# Side-chain swaps in a nanobody against a Bradyrhizobium RelE/ParE family toxin

The nanobody covers a patch of helix and loop on a type II toxin-antitoxin system RelE/ParE family toxin from an unclassified Bradyrhizobium. Two helical segments and the short turn between them form one part of this surface, and a loop bearing asparagine, tyrosine and proline forms the other.

Target sequence: MMVEYAASARRDLEGIAAYYRIASGAEVAKLASEHLRHVIDLIAKNPRIGRVVAGRPQVRAFVVPNYPYKLFYRERDNATEILRIYHTSRRPF

Starting nanobody: QVKLEESGGGSVQTGGSLRLTCAASGRTSSINVVGWFRQAPGKEREFVSGIILRGGIAGYADSVKGRFTISRDNAKNTVDLQMNSLKPEDTAIYYCAAAEVLRGLRSEGNYDYWGQGTQVTVSS

Backbone model:
């Protein structure tokens, strides 16, 4: 399954990498980014792994293990589209 | 729950070495981050070192870099802090801390579980 990123999701990824670089250093930021990409690849291979978001039946959310983030995504005809990556303390849509 | 217990503290002369051990018990399989903090009398608790268990990446405060080494022992379920070339300014109570979620290494607010501390005293 192809992966596509909404513009907002790209900005979310950049912000997360920047946060870890400042808070913990470049190696930690790289580790975090690699883990997020790995989880996104797993979602693309198994798109039903996330829970359906209440009130948005085409949107699913998946909590990233060991990191304080949720991935929000939807299925398209030939792609998985990553919509947002929110901190787990943030309210959903 | 997770309980943490520090050991290996004590007194040593300047230039000496000590090895601290943080032993974890309880529901430890979810722990991803272990850190060491220290507090000298009259000072705020400060970061010393931390390790991300899922990745093996370690971080150090500038004041201890090159002298201290953090490592994990998978068989014993422990995290150790090897402290070499000790100085009087390293005198403090050393605390082990742990978290399930990586929020960052250096802030004490990023850690969910704390040990009771072990005293390290470095004499001239």

All structures and outcomes are computed rather than measured, with the effect of each swap deduced from how a model judges the predicted interface. Numbering runs sequentially along each chain, without an antibody scheme. Every swap is in the nanobody, and each variant is built on and compared with the working design, the best sequence so far.

## 1. Arg54Phe

Arg54 in CDR2 lies against target Asn66 and hydrogen-bonds to it. Phenylalanine here is predicted to be tolerated, with no clear gain, and the working design stays as it is.

The ring gives up the hydrogen bond but touches target Leu31, Asn66 and Tyr67. Binder Asn32 trades packing on target Asn66 for a hydrogen bond, while binder Glu100 loses its backbone bond to that residue. These gains and losses plausibly cancel.

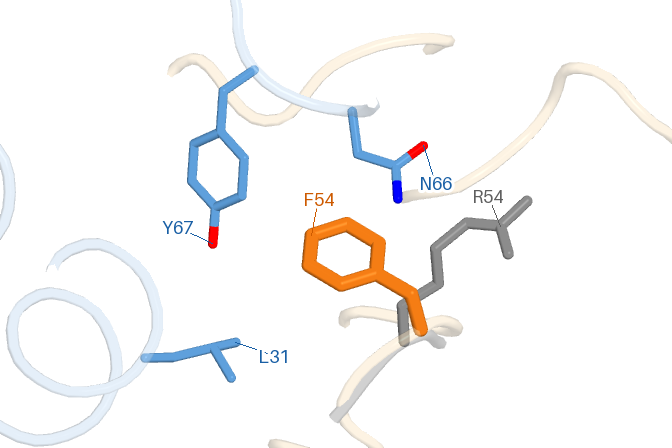
Arg54Phe, with the old side chain in gray, the new one in orange and target Leu31, Asn66 and Tyr67 in blue. In every panel, a dashed line is a polar contact in that particular model; the text goes by what most predictions agree on, which may be fewer bonds.

## 2. Arg103Leu

Arg103 in CDR3 makes a backbone hydrogen bond to target Tyr19. The swap to leucine is predicted to be damaging and is dropped. No reliable binding arrangement emerges, and a backbone contact alone does not explain why the side chain matters.

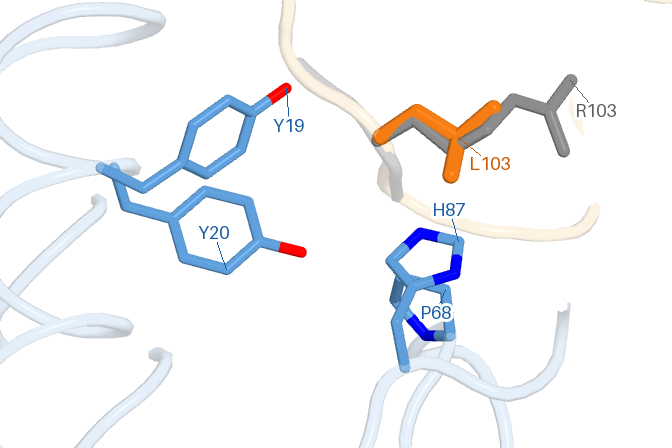
Arg103Leu beside target Tyr19, Tyr20, Pro68 and His87.

## 3. Ile52Tyr and Glu100Ser

Ile52 in CDR2 rests on target Val28 and Leu31, and Glu100 in CDR3 has a backbone hydrogen bond to target Asn66. Together, the swaps are predicted to be severely damaging, and neither is kept.

The model cannot place this variant with confidence. Tyrosine may be too bulky for the aliphatic helix surface, or serine may change how CDR3 is supported, but the effects cannot be separated.

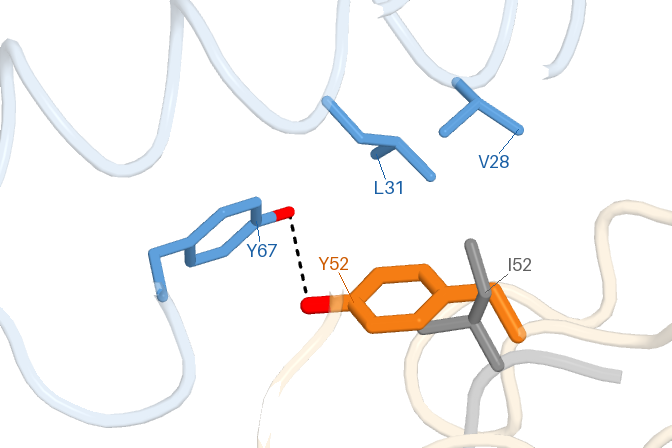
Ile52Tyr with target Val28, Leu31 and Tyr67.

## 4. Gly104Asn

Gly104 in CDR3 only grazes target Tyr19, Tyr20 and Ser24. Asparagine is predicted to be highly damaging, so glycine stays.

The modelled complex is too uncertain to supply new contacts. Glycine fits tight spaces and adopts backbone angles that most residues disfavor, and either property could matter in this loop.

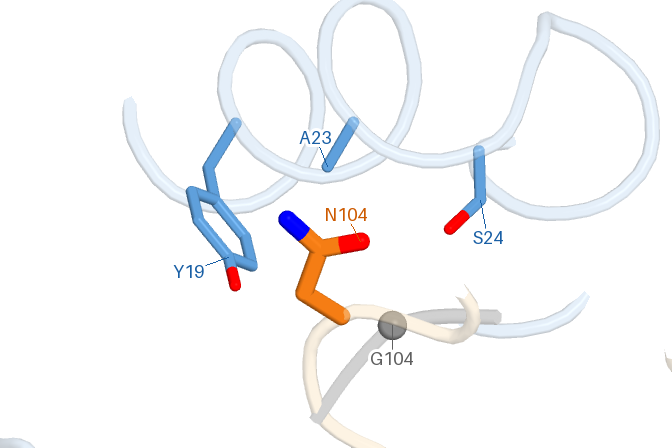
Gly104Asn near target Tyr19, Ala23 and Ser24.

## 5. Leu102Phe

Leu102 in CDR3 bridges both parts of the site, contacting target Tyr20 and Tyr67 while its backbone hydrogen-bonds to target Tyr20 and Asn66. The prediction for phenylalanine is damaging, and leucine is retained.

Without a dependable structure the reason is tentative, but a rigid ring may fit against the two tyrosines less well than a smaller, branched side chain.

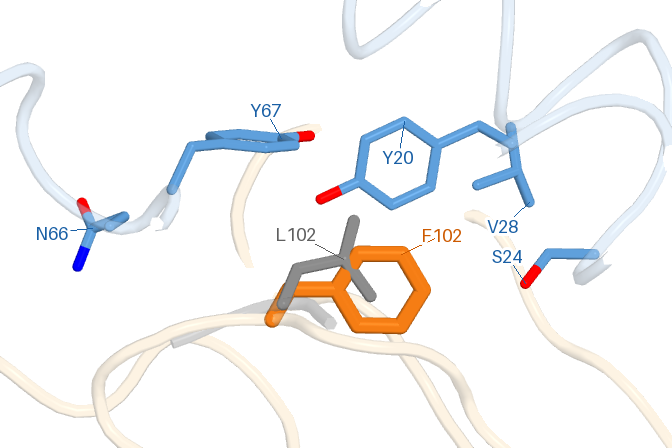
Leu102Phe among target Tyr20, Ser24, Val28, Asn66 and Tyr67.

## 6. Ser30Arg

Ser30 in CDR1 has only marginal contact with target Asn66. Arginine is predicted to be tolerated, making essentially no difference, and is not adopted. Its contact with that residue is just as faint, which suggests a peripheral position with room for a long, charged side chain.

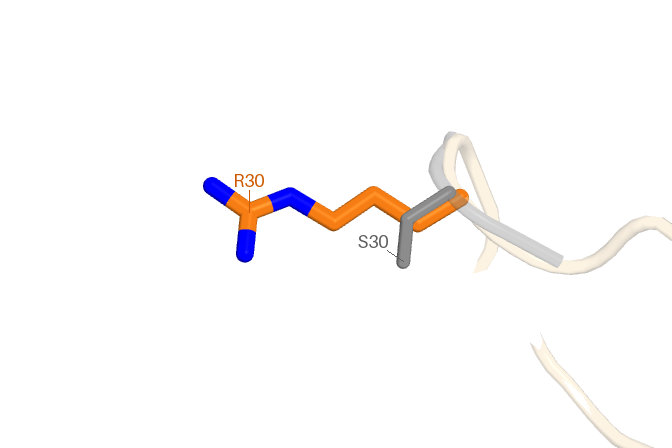
Ser30Arg, with no target residue close enough to be drawn.

## 7. Gly55Trp and Leu102Phe

Gly55 in CDR2 brushes target Leu31, and Leu102 sits against target Tyr20 and Tyr67. This pair is predicted to be strongly damaging and is discarded.

The variant has no trustworthy placement on the toxin. It fares worse than Leu102Phe alone, which suggests that tryptophan adds a penalty, perhaps by crowding or distorting CDR2.

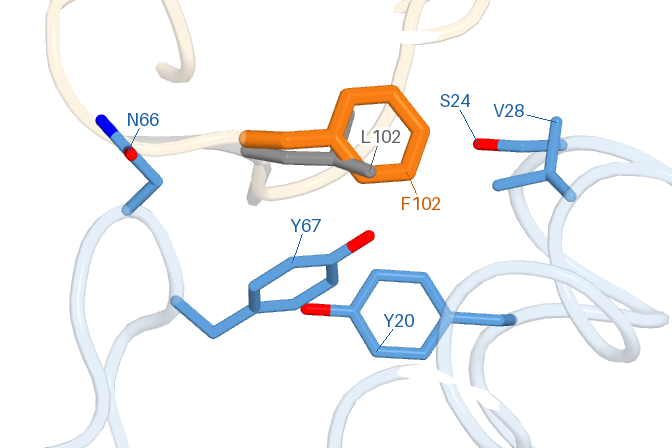
Leu102Phe, laid onto the earlier design's pose, with target Tyr20, Ser24, Val28, Asn66 and Tyr67.

## 8. Leu105Ile and Arg106Phe

In CDR3, Leu105 contacts target Ser24 and forms a backbone hydrogen bond to it, while Arg106 scarcely reaches target Ala23. The combination is predicted to be highly advantageous and becomes the working design.

Ile105 keeps the leucine's contacts, and Phe106 covers target Ile22, Ala23 and Ser24. Both new residues also form main-chain hydrogen bonds with the backbone of target Ala23. The ring probably suits this largely nonpolar helix end better than a charged group and helps the backbones pair, although this variant alone cannot apportion the credit.

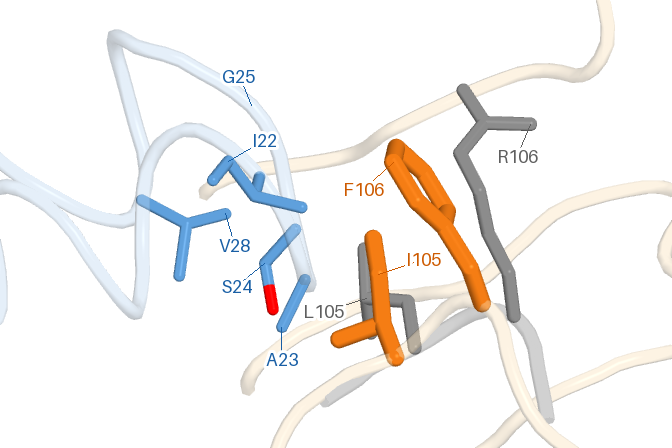
Leu105Ile and Arg106Phe with target Ile22, Ala23, Ser24, Gly25 and Val28.

## 9. Asn32Arg and Phe106Leu

Asn32 in CDR1 leans on target Asn66, and Phe106 spans target Ile22 to Ser24. Swapping both is predicted to be very damaging, leaving the working design unchanged.

No credible complex is obtained. Leucine may cover the helix end less fully, and arginine may be hard to accommodate beside the target loop, but either swap could be responsible.

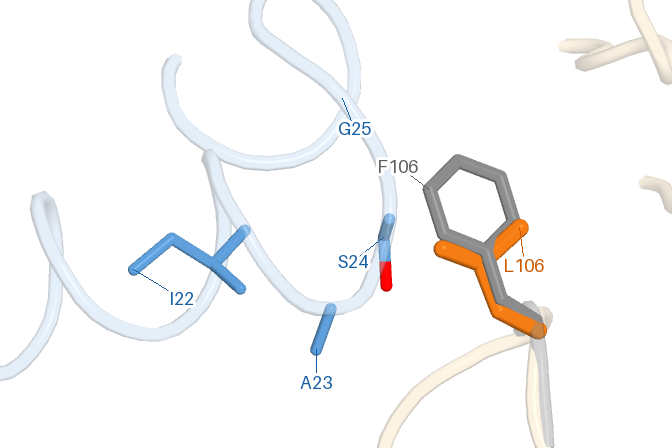
Phe106Leu, superimposed on the earlier design's pose, with target Ile22, Ala23, Ser24 and Gly25.

## 10. Ile105Tyr and Phe106Pro

Ile105 and Phe106 both touch target Ser24 and bond to the backbone of target Ala23. A severely damaging effect is predicted for the two swaps, and both are rejected.

The binding geometry is unresolved. Proline lacks an amide hydrogen and restricts the main chain, so it could disrupt the backbone pairing as well as remove the ring. The bulk of tyrosine may also contribute.

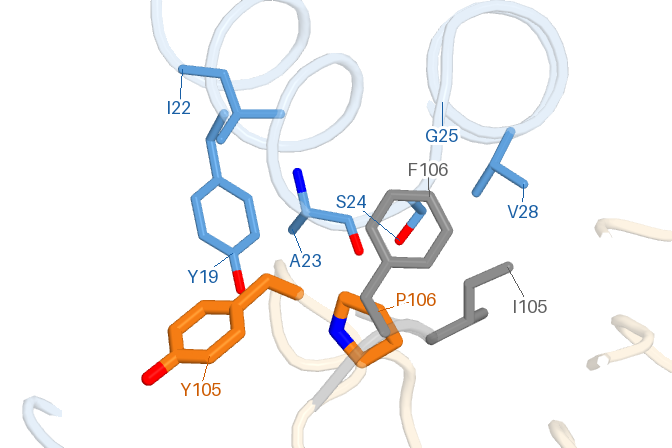
Ile105Tyr and Phe106Pro, laid onto the earlier design's pose, with target Tyr19, Ile22 to Gly25, and Val28.

## 11. Asn32Phe

Asn32, which rests against target Asn66, is now swapped alone. Phenylalanine is predicted to be advantageous and joins the working design.

Phe32 keeps that contact and also reaches target Tyr67. Elsewhere, binder Arg103 gains contact with target Pro68, and binder Arg54 no longer packs against target Asn66. The added packing between aromatic residues is a likely source of the gain.

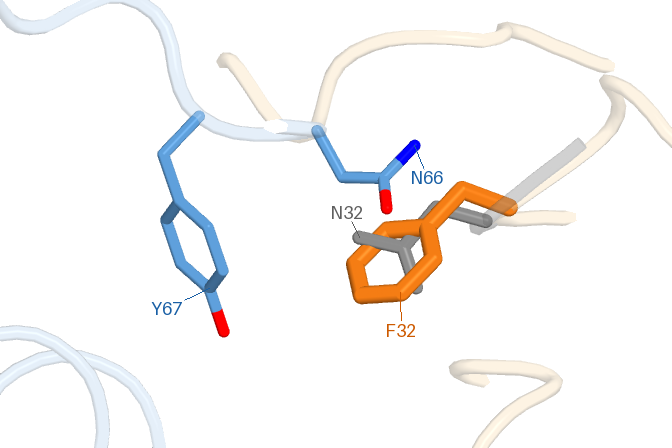
Asn32Phe next to target Asn66 and Tyr67.

## 12. Phe106Arg

Phe106 now covers target Ile22 through Gly25 and bonds to the backbone of target Ala23. Restoring the original arginine is predicted to be strongly damaging, so phenylalanine remains.

Arg106 only skims target Ala23 and Ser24. Both main-chain bonds to target Ala23 disappear, as does the contact between binder Arg103 and target Pro68. Because Ile105 is still present, this variant isolates position 106 and suggests that the ring holds this stretch of CDR3 against the helix end.

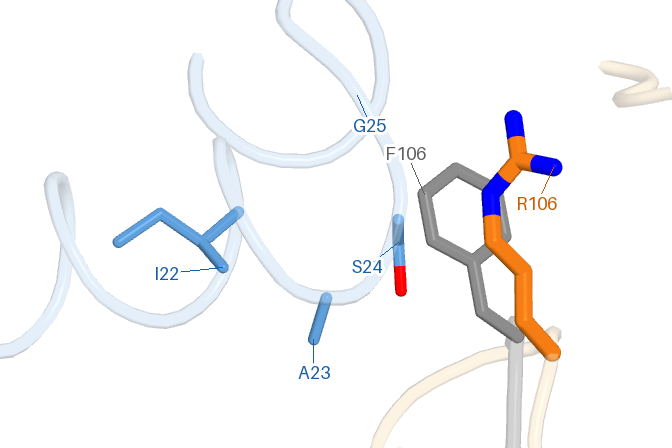
Phe106Arg with target Ile22, Ala23, Ser24 and Gly25.

## 13. Arg54Asn and Leu102Trp

Arg54 now has just glancing contact with target His35 and Asn66, while Leu102 packs against target Tyr20 and Tyr67. The variant is predicted to be highly damaging and is set aside.

Asn54 hardly meets target Leu31. Trp102 keeps the leucine's contacts, adds target Ser24, Val28, Leu31 and Ala32, and hydrogen-bonds to that serine. Binder Ile57 also gains target Val28. The richer contacts do not explain the loss. Crowding at position 102 would agree with Leu102Phe, though Arg54Asn may share the blame.

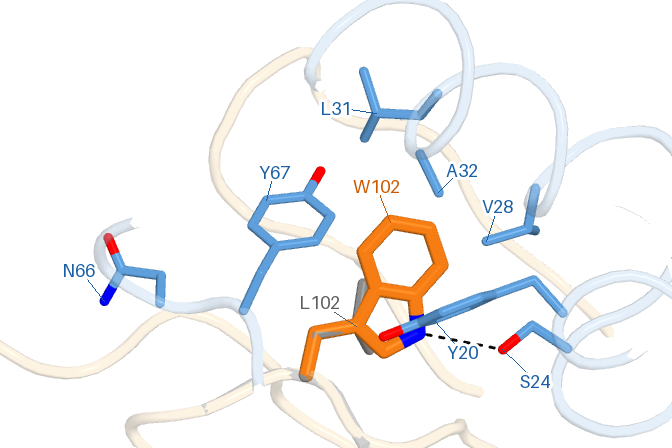
Leu102Trp among target Tyr20, Ser24, Val28, Leu31, Ala32, Asn66 and Tyr67.

## 14. Ile57Pro and Leu102Ser

Ile57 in CDR2 lies on target Glu27 and Leu31, and Leu102 on target Tyr20 and Tyr67. These swaps are predicted to be severely damaging, and neither is carried forward.

The model settles on no convincing arrangement. Serine would probably leave the space by the tyrosines underfilled, while proline could distort CDR2.

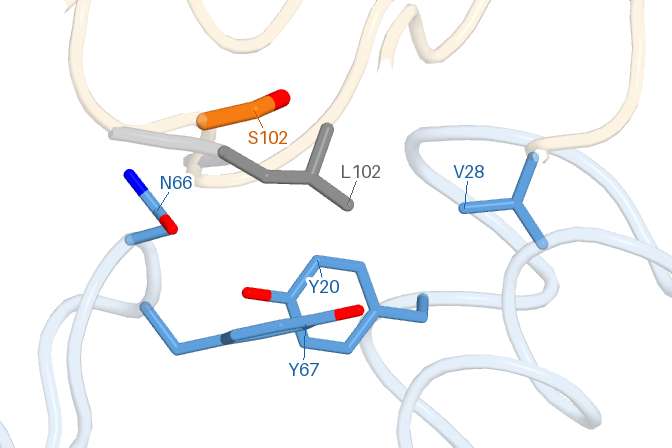
Leu102Ser, overlaid on the earlier design's pose, with target Tyr20, Val28, Asn66 and Tyr67.

## 15. Phe32Met and Gly104Pro

Phe32 contacts target Asn66 and Tyr67, and Gly104 lightly touches target Tyr19, Tyr20, Ala23 and Ser24. Changing both is predicted to be very damaging, and the working design stands.

Met32 retains only target Asn66. Pro104 presses on target Tyr19, Tyr20 and Ala23, and binder Ile57 gains target Val28. However, binder Arg103 loses its bond to target Tyr19 and its contact with target Pro68, and binder Ile105 loses its bond to target Ala23. Proline may displace the neighboring backbone, consistent with a need for glycine, but the missing ring at position 32 could also count.

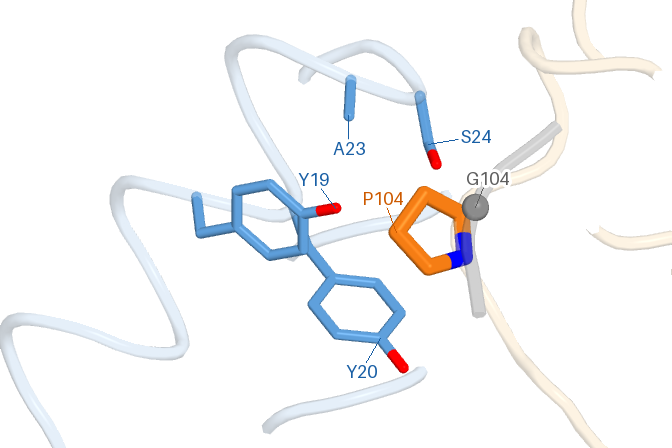
Gly104Pro beside target Tyr19, Tyr20, Ala23 and Ser24.

## 16. Phe32Tyr and Ile57Thr

Phe32 sits against target Asn66 and Tyr67, and Ile57 against target Glu27 and Leu31. The pair is predicted to be advantageous, and both swaps enter the working design.

Tyr32 preserves the ring contacts and adds a hydrogen bond to target Tyr67. Thr57 stays on target Glu27 and exchanges target Leu31 for Val28, while binder Arg103 loses contact with target Pro68. The benefit may come from the new bond or from a smaller, more polar residue beside the glutamate, as neither swap is tested alone.

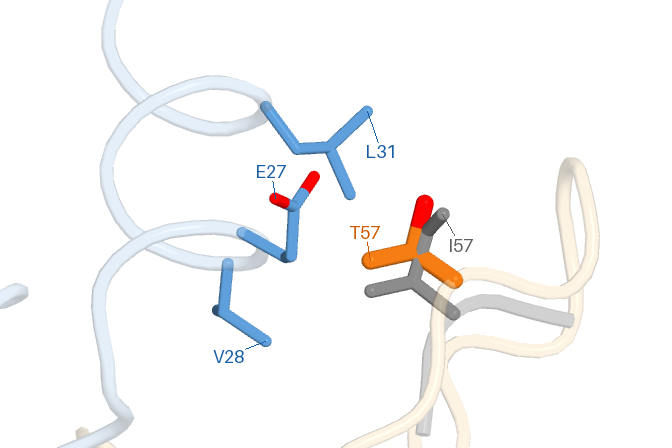
Ile57Thr with target Glu27, Val28 and Leu31.

## The final design and what the target wants

Variant 16 is the best overall. It carries Asn32Tyr, Ile57Thr, Leu105Ile and Arg106Phe, and its confidently modelled interface is predicted to be far better than the starting one.

Final sequence: QVKLEESGGGSVQTGGSLRLTCAASGRTSSIYVVGWFRQAPGKEREFVSGIILRGGTAGYADSVKGRFTISRDNAKNTVDLQMNSLKPEDTAIYYCAAAEVLRGIFSEGNYDYWGQGTQVTVSS

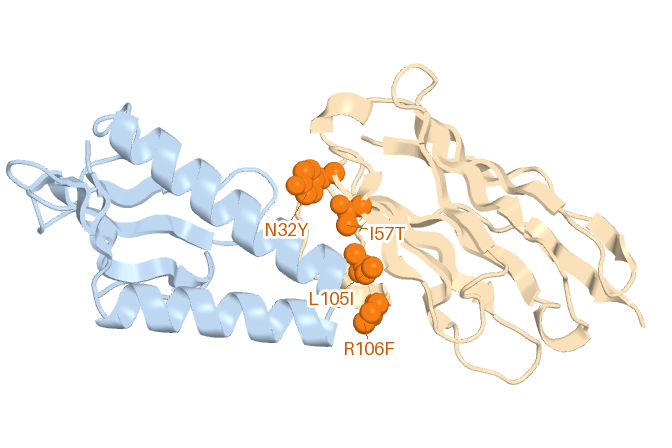
The whole final complex, with the target in pale blue, the binder in pale orange and side chains that differ from the start as orange spheres.

The predictions favor a binder whose CDR3 carries the interface, with backbone hydrogen bonds to target Tyr19, Tyr20, Ala23, Ser24 and Asn66. They also favor an aromatic residue at each side of the site: phenylalanine at binder position 106 over the helix end and turn, and phenylalanine or tyrosine at position 32 against target Asn66 and Tyr67.

Between these, the preferred binder residues are a medium-sized aliphatic leucine at 102, arginine at 103 and glycine at 104. Binder Val101 and Ile52 provide nonpolar contact with the target loop and helix respectively, although neither is tested alone, and Ile105 and Thr57 are supported only as members of pairs. Positions 30 and 54 each accept a very different side chain without benefit.

The predictions argue against enlarging Leu102, replacing Gly104 or removing the ring at 106, and every variant that puts proline into a contact loop fares poorly, though always alongside another swap. Extra contacts alone are a poor guide on this surface, where the favored side chains appear to be those that fit while preserving the backbone hydrogen bonds of CDR3.